Side-chain replacements in a minibinder directed at 5'-methylthioadenosine phosphorylase

The target was 5'-methylthioadenosine phosphorylase from Alphaproteobacteria.

Target sequence: MPTVSCNSGLTFEIIPQTTALLVIDLQRDFLDPDGFIASYGDDISTMRSIIPNAVALIQAARAADTTVIHTREGYAPDLSDMHAMKRERGVAGRSGPLGRFLIRGEAGHAHIAECRPSTGELIVDKPGFGSFYRTDLEQVLNDRGIDRLILFGVTTQCCVSSTLREAVDRGLRCLTVEDACAATTPELHNAAIQMIYGENNLFGWVSDAARVLAALTPLPT

Starting minibinder sequence: SEEEREKKMKRFLRTNLMILEVLGDDFDKYLEVLIEEYGKSFKNDPALFKAAFLIKEFYEEHKDSEESVTSDENVSKLLEIVRENL

Predicted structure:
Amino acid sequence: MPTVSCNSGLTFEIIPQTTALLVIDLQRDFLDPDGFIASYGDDISTMRSIIPNAVALIQAARAADTTVIHTREGYAPDLSDMHAMKRERGVAGRSGPLGRFLIRGEAGHAHIAECRPSTGELIVDKPGFGSFYRTDLEQVLNDRGIDRLILFGVTTQCCVSSTLREAVDRGLRCLTVEDACAATTPELHNAAIQMIYGENNLFGWVSDAARVLAALTPLPT
Amino acid sequence: SEEEREKKMKRFLRTNLMILEVLGDDFDKYLEVLIEEYGKSFKNDPALFKAAFLIKEFYEEHKDSEESVTSDENVSKLLEIVRENL
């Protein structure tokens, strides 16, 4: 049974039938050079640096017949599925090069070409930061008997962290792939990762892409 | 069955070739992890280290060809190389 060496001497057991990759918000508006975040003036080079690891993880999971689930953050065109507090703070719906930022049906909402979902892989369109909030994700995981998640994507402190906390409170065993996650700053990234294990590993396992890849591609015996 | 073993080995080889292609400059980090993890399970068997290097050598020879390195032809060629050396 493949295992992943993790932080604190822990090991995470990959059980093929009950494990899913949860690929969080690898969307054009966040990551493409012609997307909203880049046009807003932010340096996306750190976030883009995780793309090779994400591609490798997704392709290795497919080759291992491991379930792959992709999320997208997005809102209705009139923002009716956003609470007023969030509408007041955010930039969702502002015009950008790929349409309105994070609006379902617009080009920027779509996944990046490098990590395009395959036919049969679930896409979770979430109107918030966590992937369980107002989505079918919990029901889908239960229906498929999935009790283990391997999480990665953007951003480490926001949608990844919110999703992880929602998953842990639902009893899911979660491994976060730290070098397949990114934030806009290394300080936010490092803090979010440390919060996973810093109090007796309460939020679960942390490892890197290389170790997860090795476990997904065991030598045949 | 022998057919199932061959299918599993081809899948393993194709996946590692894909990982090499995707990771580029970060491949050596992955290779070090692969060797370390196999060493724990196989007590530093020299054939394991040889398999990892055969995969890398094959990738380097074929990465610039017109045919995809992960094509059925290339995976079959690599399988024969591995069989002859393990």

All complexes described here were computed, and every outcome is a prediction drawn from them rather than a measurement.

In the first trial, Tyr30→Ser in the binder's second helix made predicted affinity fall sharply from that of the starting design. The tyrosine had rested against target Ala210, Leu213 and Ala214 and hydrogen-bonded to Thr217. With serine, the binder could not be placed reliably. Serine keeps a hydroxyl, but probably lacked both the reach for that bond and the bulk to cover the nonpolar patch.

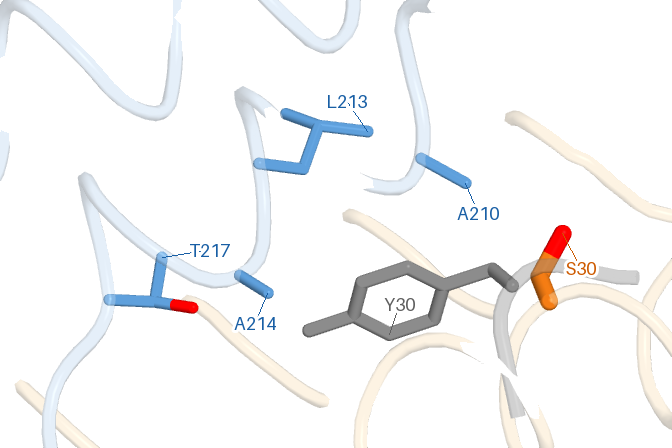
Tyr30→Ser beside target Ala210, Leu213, Ala214 and Thr217, with the old side chain in gray, the new one in orange and target residues in blue. In every panel, a dashed line is a polar contact in that particular model; the text goes by what most predictions agree on, which may be fewer bonds.

The second trial, Phe12→Leu/Leu34→Pro/Phe42→Ala, gave much lower predicted affinity. Binder Phe12, in the first helix, had spanned the target loop from Thr217 to Pro220, whereas leucine missed Leu219. Pro34 still met target Ala214, but proline may have strained the second helix. Binder position 42 made no lasting contact in either form. The effects of the three replacements could not be separated.

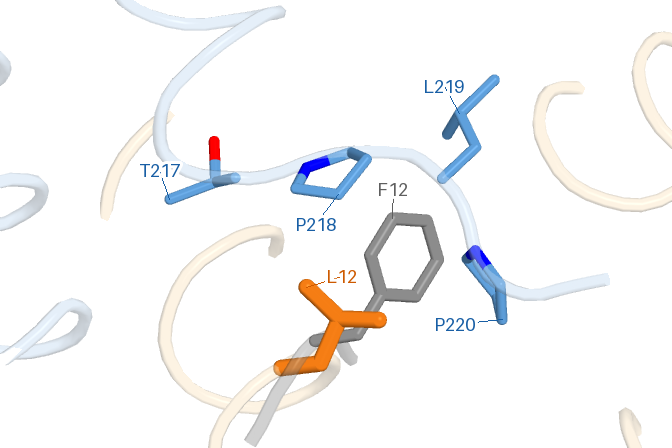
Phe12→Leu against target Thr217, Pro218, Leu219 and Pro220.

Arg11→Val, the third trial, left predicted affinity about the same and was not retained. The arginine had only grazed target Ala63 and Asp65. Valine settled against Ala63, while binder Val22 lost contact with target Ala56, so a small gain may have offset a small loss.

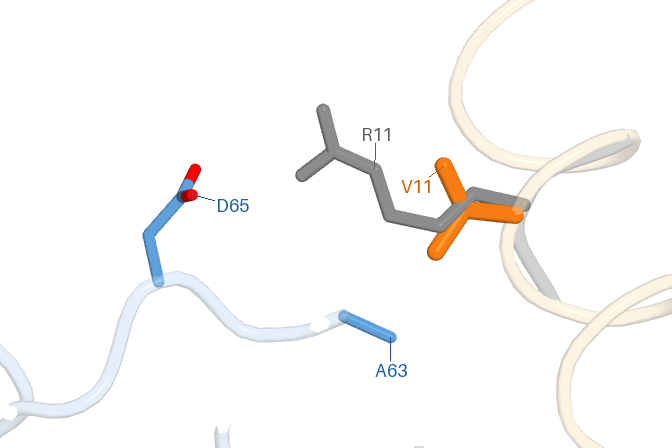
Arg11→Val near target Ala63 and Asp65.

With Leu23→Phe in the fourth trial, the design was far less likely to bind, by the model. Leu23, in the binder's first helix, had touched target Pro52, and the variant yielded no dependable arrangement of the complex. A rigid aromatic ring may have been too large for this position.

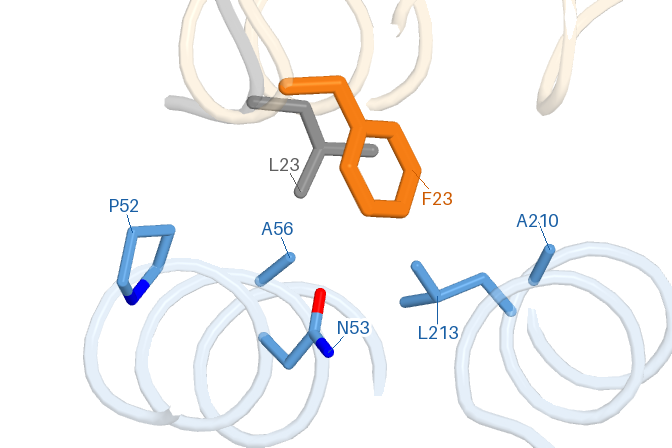
Leu23→Phe with target Pro52, Asn53, Ala56, Ala210 and Leu213.

The fifth trial placed Leu48→Ile in the fourth helix, and predicted affinity was essentially unchanged. Both isomers lay against target Leu219, suggesting that this hydrophobic contact tolerated a change in branching. Leucine was kept.

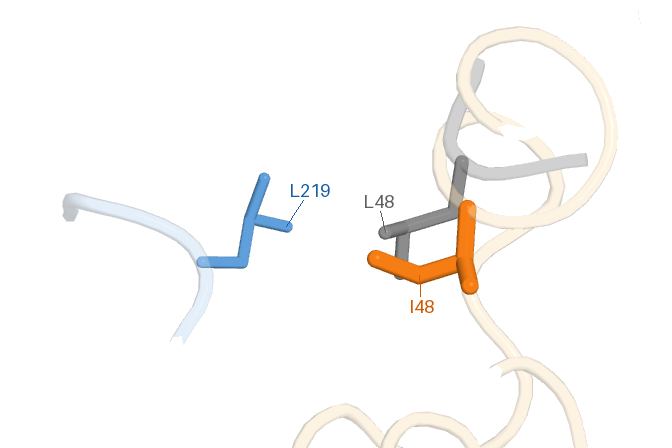
Leu48→Ile beside target Leu219.

Phe12→Met/Tyr38→Met, in the sixth trial, was expected to reduce affinity greatly. Binder Tyr38 had hydrogen-bonded to the target backbone at Thr217 and Leu219. Methionine, which has no hydroxyl, kept only the packing against Leu219. Met12 no longer reached target Thr217, and binder Tyr30 lost its hydrogen bond to that residue. New contacts elsewhere apparently could not make up for the looser hold on this loop.

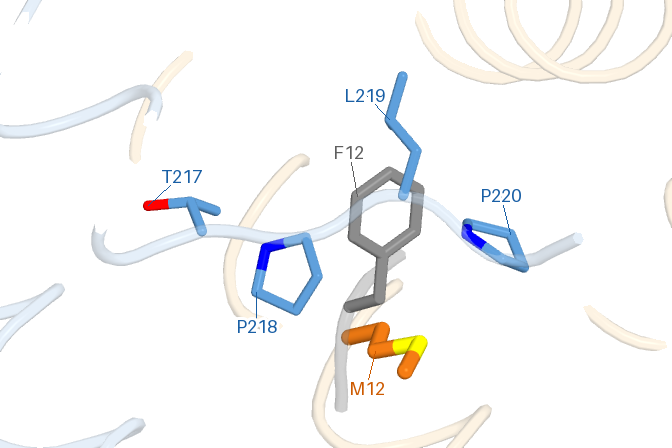
Phe12→Met along the target loop from Thr217 to Pro220.

The seventh trial combined Phe12→Leu/Leu23→Tyr, and predicted affinity fell steeply. The original residues had touched the target's Thr217 to Pro220 loop and Pro52, respectively, but the variant's placement was too uncertain to assign contacts. The result was consistent with poor tolerance of a ring at binder position 23, although losing Phe12 may also have contributed.

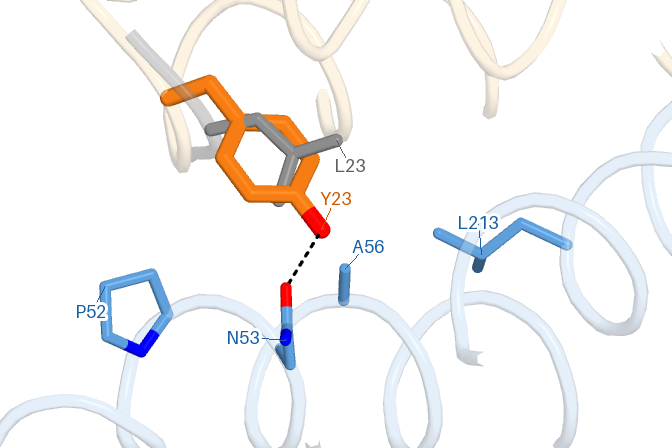
Leu23→Tyr with target Pro52, Asn53, Ala56 and Leu213.

After Asp25→Glu/Val33→Phe/Leu34→Val in the eighth trial, predicted affinity was far lower. Binder loop position 25 still had no stable target contact, Phe33 met target Ala210 and Arg211 as valine had, and Val34 stayed on Ala214. However, binder Glu36 lost its salt bridge to target Arg211, and binder Val22 left target Ala56. The altered side-chain sizes may have disturbed the seating of the second helix.

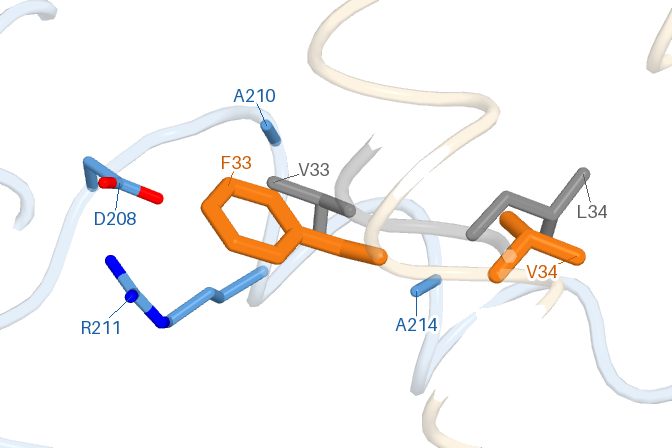
Val33→Phe/Leu34→Val near target Asp208, Ala210, Arg211 and Ala214.

In the ninth trial, Phe42→Leu in the third helix made no appreciable difference to predicted affinity and was not carried forward. Phenylalanine had made no persistent contact and leucine merely brushed target Leu219, as would be expected of a peripheral position.

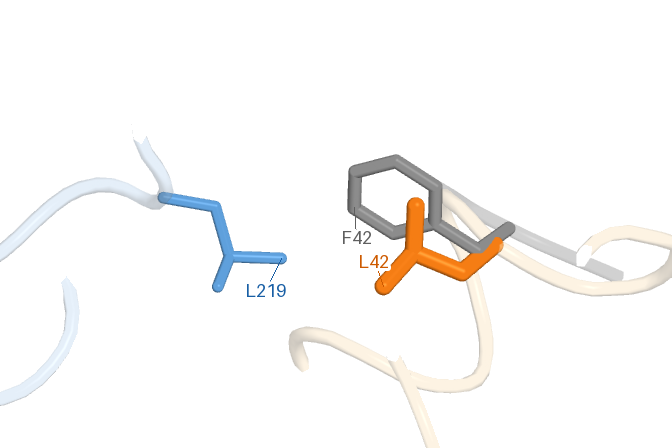
Phe42→Leu near target Leu219.

The tenth trial, Lys8→Val/Met18→Thr/Val33→Gln, made binding much less likely, by the model. Each position kept its target partners, respectively Pro220, Gln59, and Ala210 with Arg211. Elsewhere, binder Thr15 separated from target Ala60 and Thr217, and binder Val22 from target Ala56. Poorer packing along the first helix was a plausible cause. The starting sequence remained the best design so far.

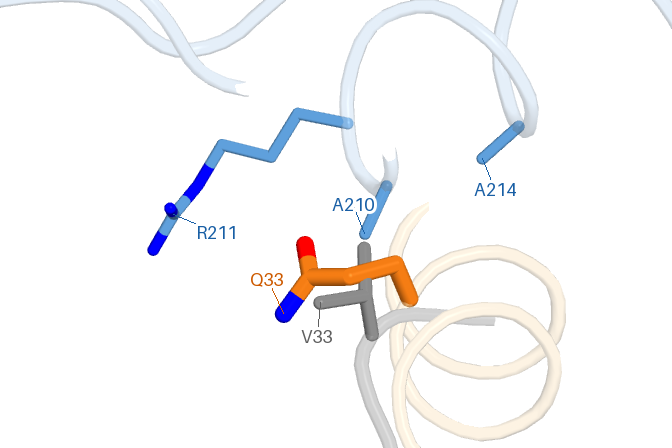
Val33→Gln beside target Ala210, Arg211 and Ala214.

In the eleventh trial, Glu37→Thr in the second helix raised predicted affinity, and the variant became the best design so far. Glutamate had made only glancing contact with target Ser5 and Arg211, and threonine made none that persisted. Binder Glu36 also lost its salt bridge to target Arg211, so the contacts did not explain the gain.

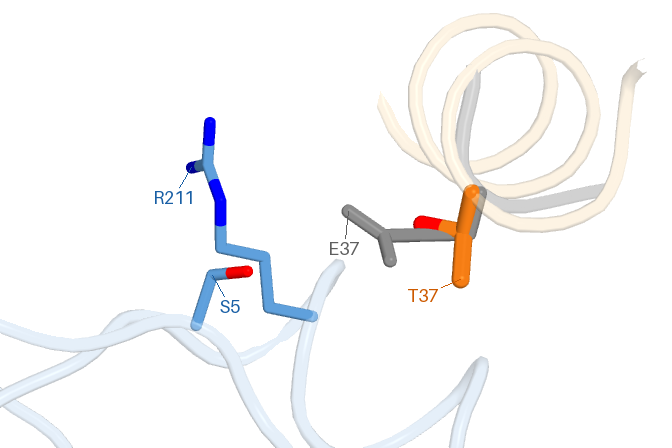
Glu37→Thr near target Ser5 and Arg211.

The twelfth trial added Lys8→Ala/Leu34→Gln/Phe49→Tyr to that design, a combination expected to enhance affinity, and all three were carried forward. Gln34 preserved leucine's contact with target Ala214 and added a hydrogen bond to the backbone of Thr217, which a hydrocarbon side chain cannot form. Ala8 largely gave up lysine's contact with target Pro220, and binder position 49 remained without a stable partner. The new bond may have helped, but was not tested alone.

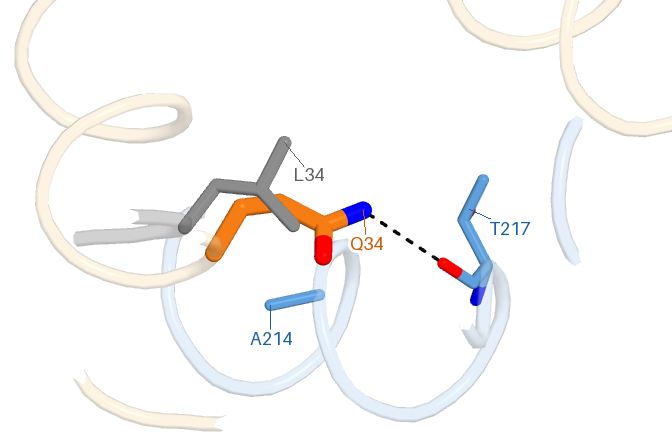
Leu34→Gln beside target Ala214 and Thr217.

With Val22→Ile/Leu23→Val in the thirteenth trial, predicted affinity rose, giving a new best design so far. The binder shifted on the target. Position 22 moved from target Pro52, Val55 and Ala56 to Asn53 and Ala209, while position 23 left Pro52 and Ala56 and only skimmed Ala210. Binder Arg11 gained a hydrogen bond to the target backbone at Leu216 and contact with Pro218, and binder Thr15 reached target Leu213. Some contacts disappeared, including that of binder Met18 with target Gln59. The benefit probably arose from reseating the first helix as a whole.

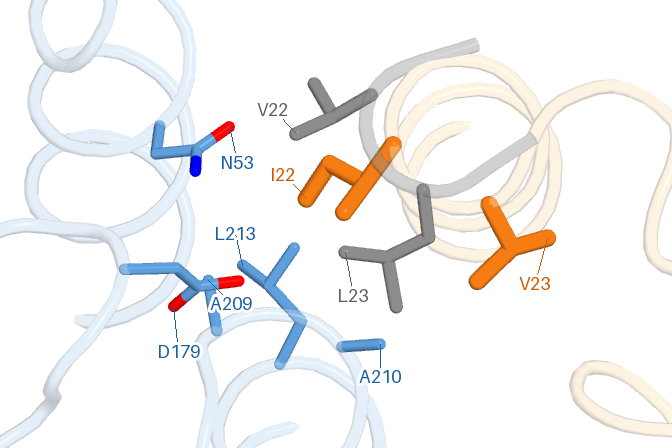
Val22→Ile/Leu23→Val, with the old binder laid onto the new pose, near target Asn53, Asp179, Ala209, Ala210 and Leu213.

Thr15→Gln/Glu36→Asn/Thr37→Val, the fourteenth trial, lowered predicted affinity markedly. In the shifted arrangement binder Glu36 had again formed a salt bridge with target Arg211, and neutral asparagine lost it while keeping a hydrogen bond to Ser5. Gln15 exchanged target Leu213 for Ala60 and added a bond to the Leu216 backbone. Val37 covered target Ala214 and Ala215 as threonine now did, but binder Tyr38 lost its bond to the Ala214 backbone. These losses seemingly outweighed the added hydrogen bonding.

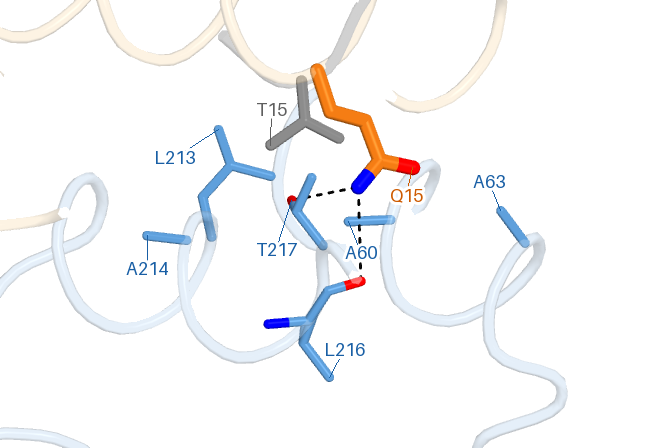
Thr15→Gln among target Ala60, Ala63, Leu213, Ala214, Leu216 and Thr217.

The fifteenth trial, Phe12→Gln/Ile22→Gln/Ser41→Pro, left the design far less likely to bind, by the model, and no trustworthy complex emerged. Phe12 had covered target Thr217, Leu219 and Pro220, and Ile22 had met target Asn53 and Ala209. Polar amides were probably poor substitutes at these packing sites. Ser41 had no regular target contact, but proline could have disturbed the binder's third helix.

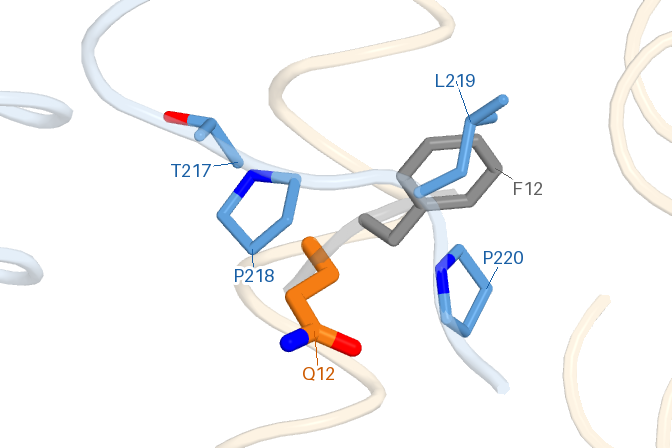
Phe12→Gln against target Thr217, Pro218, Leu219 and Pro220.

In the sixteenth trial, Ile22→Ala/Gln34→Leu/Thr37→Glu held predicted affinity roughly level and was not adopted. Glu37 gave up threonine's contact with target Ala215 but hydrogen-bonded to Ser5 and formed a salt bridge with Arg211. Meanwhile, binder Lys29 lost its salt bridge to target Asp208, and binder Glu36 its bond to target Ser5. Ala22 touched target Ala210 instead of Asn53 and Ala209, and neither residue at position 34 engaged the target steadily in this arrangement. The gains and losses may have cancelled.

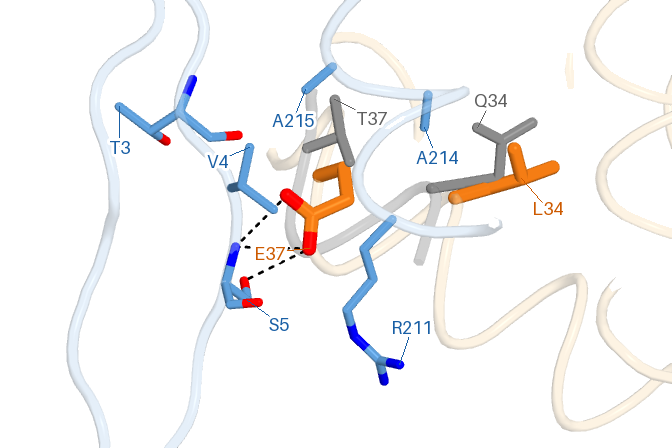
Gln34→Leu/Thr37→Glu with target Ser5, Arg211, Ala214 and Ala215 among the residues shown.

Met18→Ile/Ile19→Leu/Glu36→His, the seventeenth trial, was expected to reduce affinity severely. Ile18 scarcely reached target Ala56 and Leu213, where the longer methionine had packed, and Leu19 kept target Ala210 and Leu213 but lost Ala214. His36 contacted target Ser5 without replacing the salt bridge to Arg211, and binder Ile22 came away from target Asn53 and Ala209. Both poorer fit and the missing charge may have contributed.

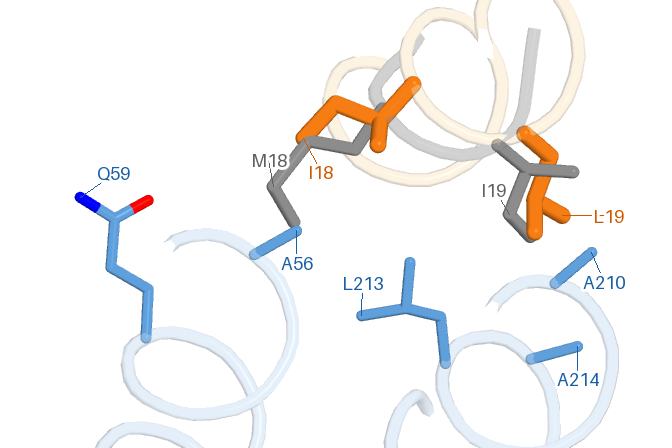
Met18→Ile/Ile19→Leu near target Ala56, Gln59, Ala210, Leu213 and Ala214.

The best design overall came from the thirteenth trial. It carried Lys8→Ala/Val22→Ile/Leu23→Val/Leu34→Gln/Glu37→Thr/Phe49→Tyr, its interface was modelled with confidence, and its predicted affinity was far higher than that of the starting design.

Final minibinder sequence: SEEEREKAMKRFLRTNLMILEIVGDDFDKYLEVQIETYGKSFKNDPALYKAAFLIKEFYEEHKDSEESVTSDENVSKLLEIVRENL

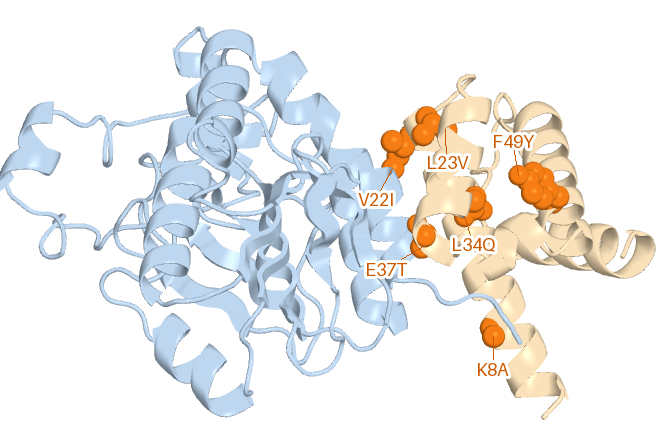
The whole final complex, with the target in pale blue, the binder in pale orange and side chains that differ from the start as orange spheres.

Taken together, the predictions favored a binder that laid two helices over the target's largely nonpolar stretch from Ala209 to Pro220. In the binder's first helix, this meant an aromatic Phe12 on the target's terminal loop, a compact Thr15 bonded to target Thr217, and closely fitted hydrophobic side chains at 18, 19 and 22, with a small valine at 23. In the second helix, compact Val33 and Thr37 covered target alanines, while Tyr38 both packed against the loop and bonded to the target backbone. Binder Met9, Arg11 and an aliphatic residue at 48 completed the hold on this region. Complementary charges bordered the patch, with binder Lys29 facing target Asp208 and binder Glu32 and Glu36 facing target Arg211, although the Glu36 bridge was dispensable before the shift.

The clearest things to avoid, from single replacements in the starting design, were phenylalanine at binder position 23 and serine in place of Tyr30, even though Tyr30 was not among the final contacts. The predictions also disfavored every design that replaced Phe12, Met18, Val33, Glu36 or Tyr38, or put proline in a helix, but that evidence came only from combined replacements. An added hydrogen bond or salt bridge did not reliably raise predicted affinity, which appeared to depend more on how well the whole binder was seated.